Student: The target is an ArsR family transcriptional regulator from Micrococcales.

Its sequence is: MSTTTLTHVSALSRLGHALSDDTRTRILLALRDGPARPSALAGELGVSKQVMSNQLACLRGCGLVTTTAEGRNVWYALADPRLGQTLGELLELTLTIDPDCRSAAGCTCA

The starting minibinder is: QSPIELMLERNREALEDGIMTKKQLIERLKHMIDERKRLVKILEKKGSKHAKAKAKDYKEEIKMIKKDLKEVKAMN

A model of the two together, with the target as the first chain:
Amino acid sequence: MSTTTLTHVSALSRLGHALSDDTRTRILLALRDGPARPSALAGELGVSKQVMSNQLACLRGCGLVTTTAEGRNVWYALADPRLGQTLGELLELTLTIDPDCRSAAGCTCA
Amino acid sequence: QSPIELMLERNREALEDGIMTKKQLIERLKHMIDERKRLVKILEKKGSKHAKAKAKDYKEEIKMIKKDLKEVKAMN
């Protein structure tokens, strides 16, 4: 374990925290389909430009997305293609467990 | 415009702006089709009315993605 970095457990917990918000999760899932400009994502997901900007800043700060500048445009992409693969596997797993996407009302974890 | 149409549109913009190559876009479209097919199987197998409605939506998206893939492959 590094003396200056978080443990393996806490690194995984940070990913879980990023996924705890529906909009952040929708952004990550959308970026599996290719890089995107913030305005295109906002339109695709039906959220305001301000919400999109805030959430992309959060995801970039968490190290989950990266940017590429192209003229005046900024393109966001997943930080690693394995993140996209992992999210796909998680989606398939959760739908296998609960294909109707029912509320987990019994989940009381803080 | 539907969310799938907007997604296909931004992929074309990424191609036009040199963010993705034609080869990368073709591979991504194939992956999107394959994943949606697997999700349909999961949802139809054990899902109720809600899950089967979502599976129907994925089937429509597959049709649109296949059309786009054909058009991308035909580009010079």

All the structures we discuss, and every gain, loss or tie, are computed estimates rather than measurements.

How does the binder fare with L6K+R10Q+D17E?

Tutor: It scores below the start, which remains the current lead. In the starting binder's first helix, Leu6 rests against target Glu44 and Asp17 against target Trp75. Binder Arg10 forms a salt bridge with Glu44 and hydrogen bonds to the target backbone at Ala30, Gly34 and Pro35. A shorter, neutral glutamine probably cannot maintain that network, but this candidate has no reliable modelled placement, and no substitution can be singled out.

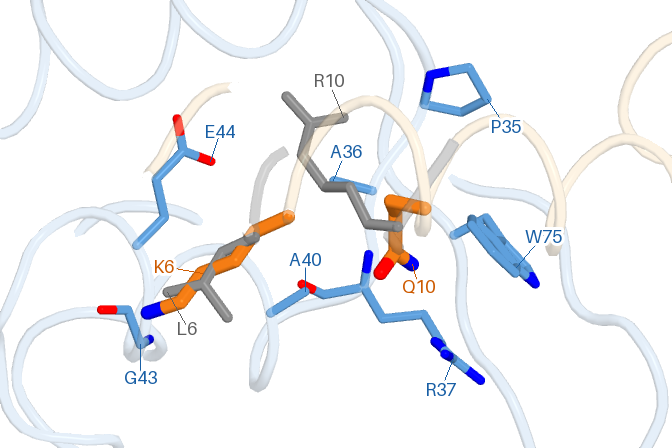
Binder substitutions R10Q and L6K near target Pro35, Ala40 and Glu44, with old side chains gray, new ones orange and target residues blue. The close-ups each come from a single predicted structure, whose polar contacts are dashed; the text counts only contacts that most of the models share.

Student: What happens with P3K+E13L?

Tutor: Computed binding goes down. Binder Pro3 only grazes target Glu44, whereas lysine there brings a positive charge near target Arg26. Further along the first helix, Leu13 gains contact with target Trp75 but gives up Glu13's salt bridge to target Arg37. Either electrostatic change could be costly.

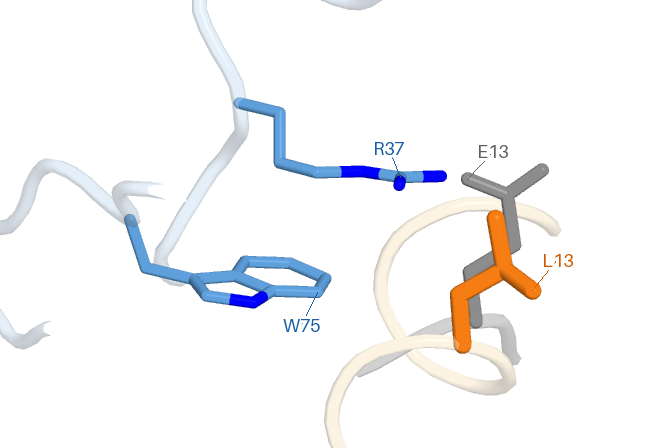
Binder substitution E13L beside target Arg37 and Trp75.

Student: And P3E+R38H?

Tutor: That is a poorer predicted binder than the start. Binder Glu3 pairs with target Arg26 and touches target Glu44. In the second helix, however, His38 offers target Glu92 a hydrogen bond where Arg38 offers a salt bridge, and contacts with target Thr96 and Pro99 disappear. These losses may outweigh the new charge pair.

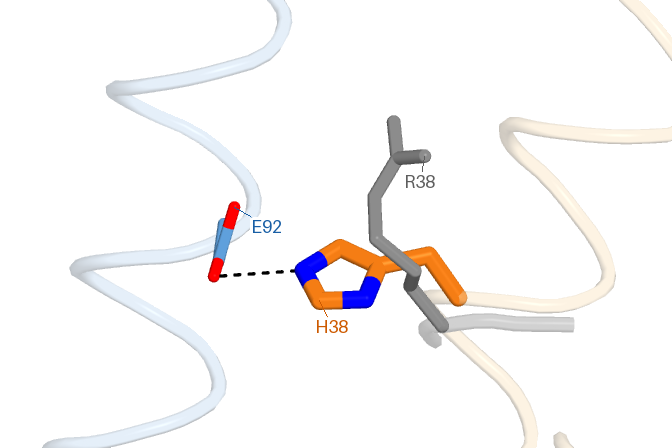
Binder substitution R38H beside target Glu92.

Student: What does M32I do?

Tutor: It scores above the start and becomes the current lead. This second-helix position lies against target Asp33 with either side chain, so the contacts do not explain the gain. Perhaps the less flexible isoleucine gives up less freedom on binding.

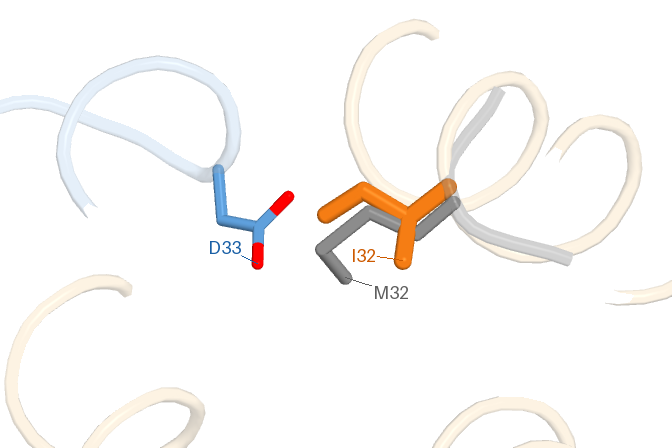
Binder substitution M32I beside target Asp33.

Student: From there, how about I32M+H50K+K67E?

Tutor: The combination is expected to hurt. It undoes the favorable isoleucine, which probably explains part of the drop. In the binder's third helix, His50 leans on target Asp100, while Lys50 finds no lasting partner. Position 67 makes no stable contact with the target before or after.

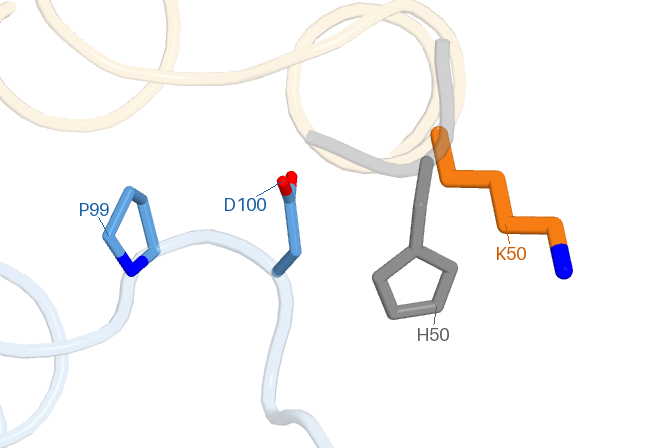
Binder substitution H50K near target Pro99 and Asp100.

Student: What about A51H?

Tutor: It scores about level, so the current lead stays. The backbone of binder Ala51 hydrogen bonds to target Asp100, whereas His51 merely brushes target Pro99. Binder Leu43 also loses Pro99, and binder Ser48 loses a hydrogen bond to Asp100. The tie suggests that this edge of the interface tolerates some rearrangement.

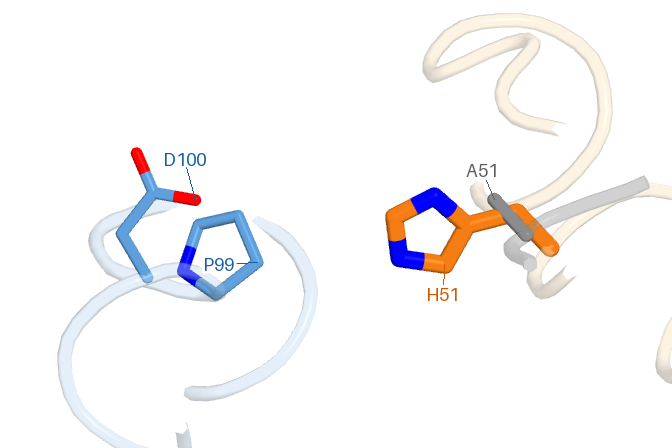
Binder substitution A51H near target Pro99 and Asp100.

Student: How does E13D+E35M compare?

Tutor: Computed binding goes up, making this the current lead. Binder Asp13 keeps the salt bridge to target Arg37 and adds contact with target Trp75. In the second helix, Glu35 pairs with target Arg32 but also sits near the target's negative Asp33 and Glu92. Neutral Met35 lies against Arg32 without that repulsion. This relief is a plausible cause, though the two substitutions are not separated.

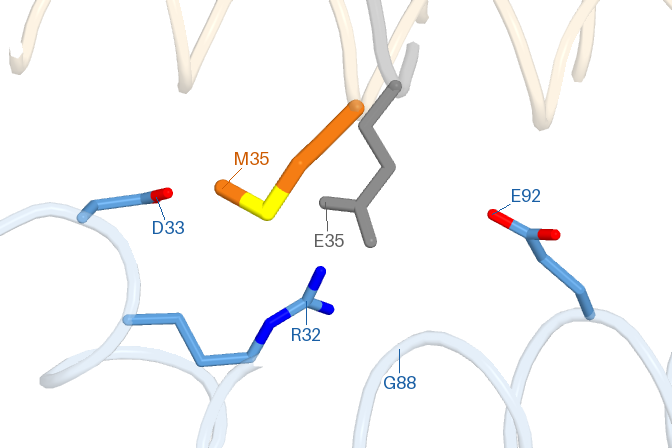
Binder substitution E35M among target Arg32, Asp33, Gly88 and Glu92.

Student: What comes of D13E+L29Y+L39Y?

Tutor: This candidate is superior by the score and takes over as the current lead. Leu39, in the binder's second helix, touches target Leu91 and Glu92. Tyr39 keeps both, reaches target Leu95, and hydrogen bonds to target Arg32 and the backbone of Gly88. Binder Met35 meanwhile shifts from Arg32 to target Gly88 and Glu89. Binder Glu13 has the same partners as Asp13, and position 29 has no persistent target contact either way. Tyr39, combining a broad ring with a polar tip, is thus the likeliest contributor, although it is not tested alone.

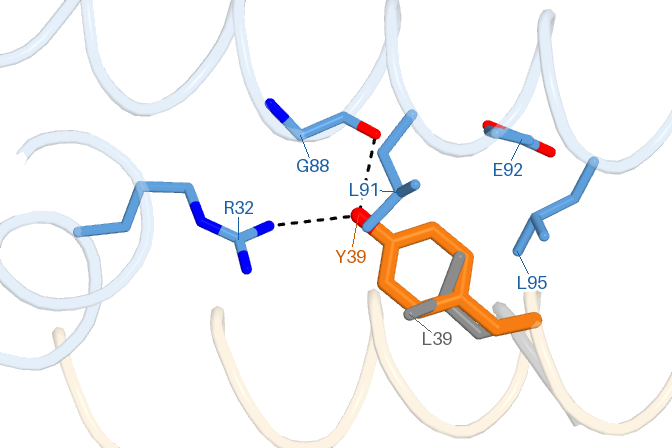
Binder substitution L39Y among target Arg32, Gly88, Leu91, Glu92 and Leu95.

Student: What is the effect of R36A+Y39W?

Tutor: Computed binding falls sharply. Binder Trp39 still covers target Leu91, Glu92 and Leu95, but it lacks tyrosine's hydroxyl, and the hydrogen bonds to target Arg32 and Gly88 vanish. Alanine also removes the salt bridge between binder Arg36 and target Asp33. Packing alone apparently cannot replace these polar links, though their separate costs are unknown.

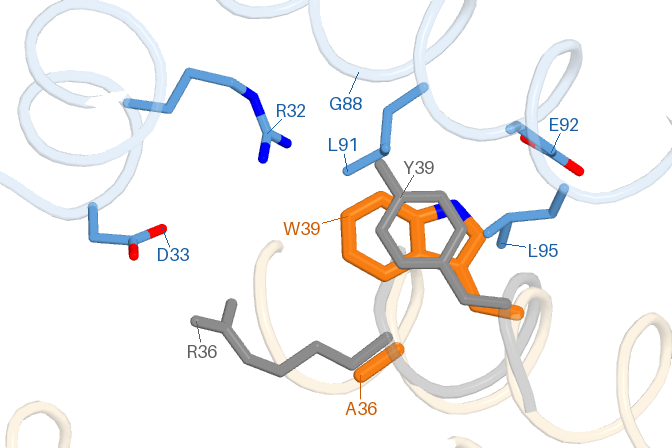
Binder substitutions Y39W and R36A near target Arg32, Asp33, Gly88 and Leu91.

Student: Where does M7H+M35Y land?

Tutor: It scores below the current lead. Binder Met7 touches only target Asp33, while His7 hydrogen bonds to target Asp33 and Glu44. Binder Tyr35 keeps methionine's partners and adds hydrogen bonds to target Glu89 and the backbone of Gln85. Although binder Asp17 loses target Trp75, the contacts do not readily explain the decline. New hydrogen bonds may fail to repay the cost of stripping water from polar groups.

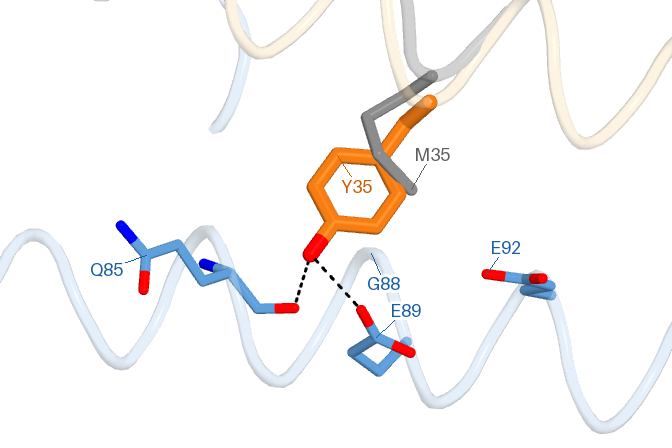
Binder substitution M35Y near target Gln85, Gly88 and Glu89.

Student: And R10K+N11L+I32L?

Tutor: It is a far poorer predicted binder, with no trustworthy bound arrangement. In the current lead, binder Arg10 and Asn11 both hydrogen bond to the target backbone, Asn11 at Asp33, the residue that binder Ile32 also touches. Lysine keeps arginine's charge but lacks its flat array of hydrogen bond donors, and leucine's side chain cannot hydrogen bond at all. Losing that grip on the backbone is a reasonable guess.

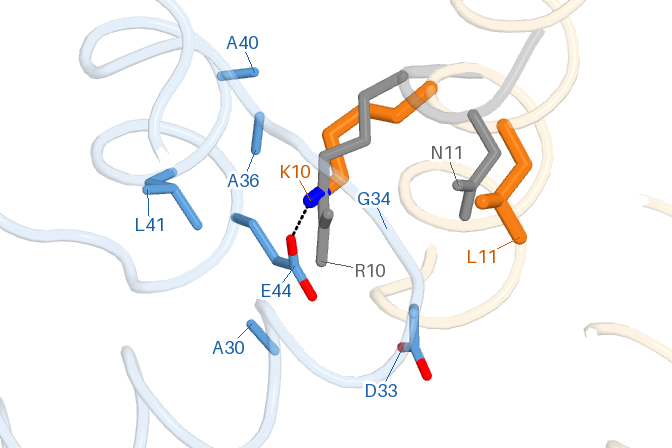
Binder substitutions R10K and N11L near target Ala30, Asp33, Gly34 and Glu44.

Student: How does P3H+R10F+M35K do?

Tutor: It scores far below the current lead, and again its position on the target is uncertain. Binder Pro3 has little contact to lose, while Met35 rests on target Gly88 and Glu89. Phenylalanine can supply neither the charge nor the hydrogen bonds of binder Arg10, which makes it a suspect, but this candidate cannot apportion the blame.

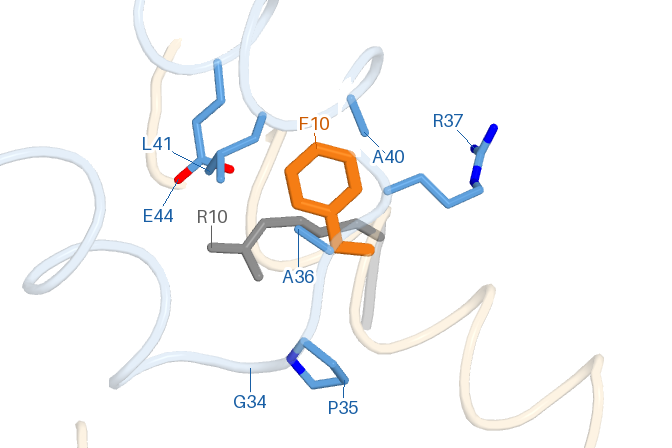
Binder substitution R10F, with the candidate overlaid on the current lead's pose, near target Gly34, Pro35, Ala40 and Glu44.

Student: What about D17I by itself?

Tutor: Computed binding is essentially unchanged, and the current lead keeps Asp17. Both side chains sit against target Glu70 and Trp75, so a negative charge seems unnecessary at this first-helix position.

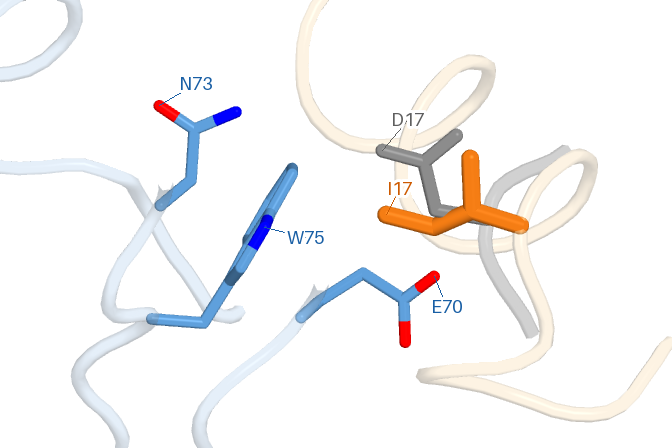
Binder substitution D17I beside target Glu70, Asn73 and Trp75.

Student: And N11K?

Tutor: That is expected to hurt a great deal. Like asparagine, binder Lys11 hydrogen bonds to the backbone of target Asp33, and it also presses against that residue. Elsewhere, packing is lost between binder Glu13 and target Trp75, binder Arg28 and target Gly34, and binder Met35 and target Glu89. The longer side chain may unsettle the fit of both helices.

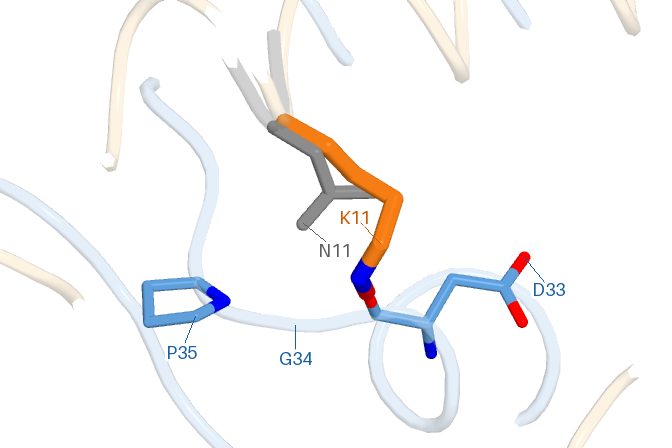
Binder substitution N11K beside target Asp33, Gly34 and Pro35.

Student: What does N11Q+M35N give?

Tutor: It is far inferior by the score. Binder Gln11 retains the bond to the backbone of target Asp33, but like lysine it is longer than asparagine. Binder Asn35 leaves target Gly88 and Glu89 and only skims Arg32, while binder Tyr39 loses its hydrogen bond to Gly88. Extra length at 11, lost packing at 35, or both could be responsible.

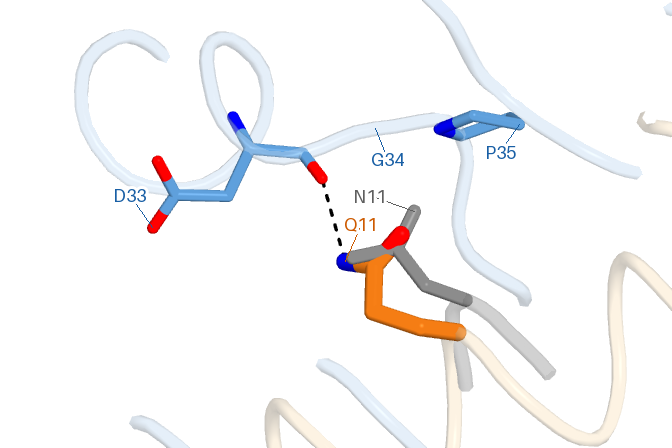
Binder substitution N11Q beside target Asp33, Gly34 and Pro35.

Student: How does R10F fare alone?

Tutor: Computed binding goes down steeply. Binder Phe10 touches only target Ala40. Gone are arginine's salt bridge to target Glu44, its contact with Ala36, and its hydrogen bonds to the backbone of Ala30, Gly34 and Pro35. This isolates position 10 and suggests that losing Arg10 also burdens the other candidates that replace it.

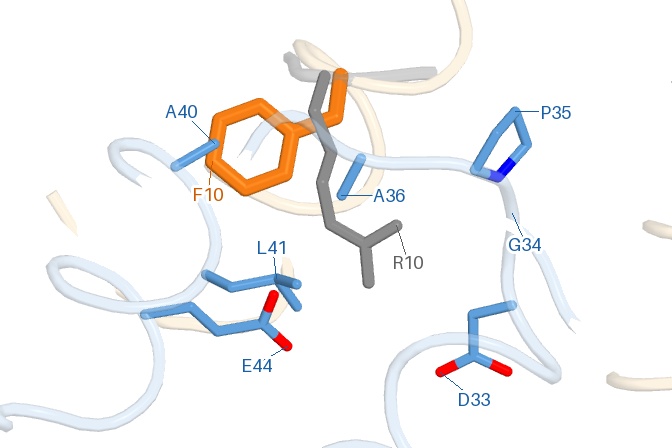
Binder substitution R10F among target Gly34, Pro35, Ala36, Ala40 and Glu44.

Student: What happens with A14L+D17H?

Tutor: This is a much poorer predicted binder than the current lead. Binder Leu14 keeps alanine's contact with target Trp75 and extends to target Pro35, while the binder's loop residues Ile19 and Met20 lose Pro35. Binder Arg28 also loses its hydrogen bond to the backbone of target Arg32. Binder His17 gains a hydrogen bond to target Glu70 but leaves Trp75. Since position 17 accepts isoleucine, crowding by Leu14 seems the likelier cause, though histidine may contribute.

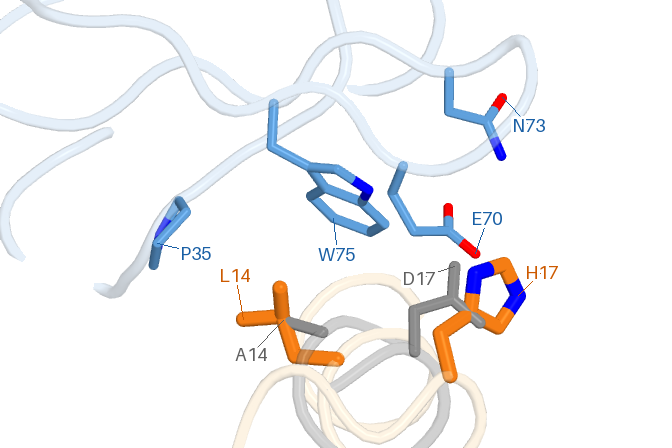
Binder substitutions D17H and A14L near target Pro35, Glu70 and Trp75.

Student: Which candidate comes out best overall?

Tutor: The one produced by D13E+L29Y+L39Y, which scores far above the start and has a confidently predicted interface. With position 13 back to glutamate, it differs from the start by L29Y+M32I+E35M+L39Y, all in the second helix.

Its sequence is: QSPIELMLERNREALEDGIMTKKQLIERYKHIIDMRKRYVKILEKKGSKHAKAKAKDYKEEIKMIKKDLKEVKAMN

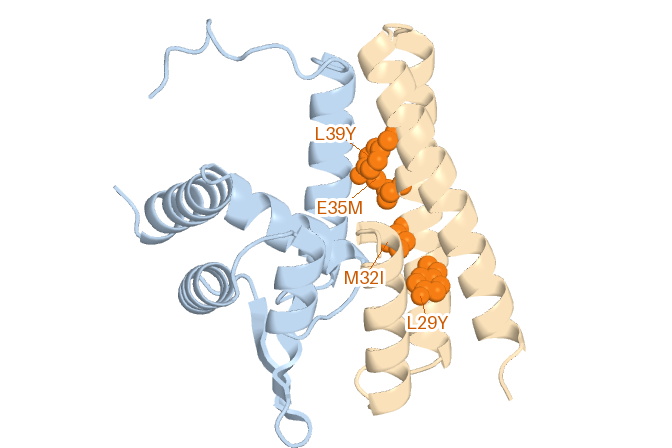
The whole final complex, with the target pale blue, the binder pale orange and side chains that differ from the start as orange spheres.

Student: So what does this target want from a binder?

Tutor: The predictions favor a close polar fit to the target backbone from Ala30 to Pro35. On the binder's first helix, that means Arg10, which also pairs with target Glu44, and the short amide of Asn11. Single substitutions support both. Combined substitutions suggest an acidic residue at 13 facing target Arg37, and a small one at 14 that leaves target Pro35 to the binder's loop.

On the second helix, the predictions favor isoleucine over methionine at 32. Less directly, they favor neutral methionine at 35, arginines at 36 and 38 facing target Asp33 and Glu92, and tyrosine at 39 to combine packing with hydrogen bonds. Binder positions 17 and 51 appear more forgiving.

They disfavor replacing Arg10, lengthening residue 11 and probably enlarging residue 14. Placing like charges together or surrendering the polar links at 36, 38 and 39 also looks costly. Extra contacts alone do not ensure better predicted binding, especially when existing ones are displaced.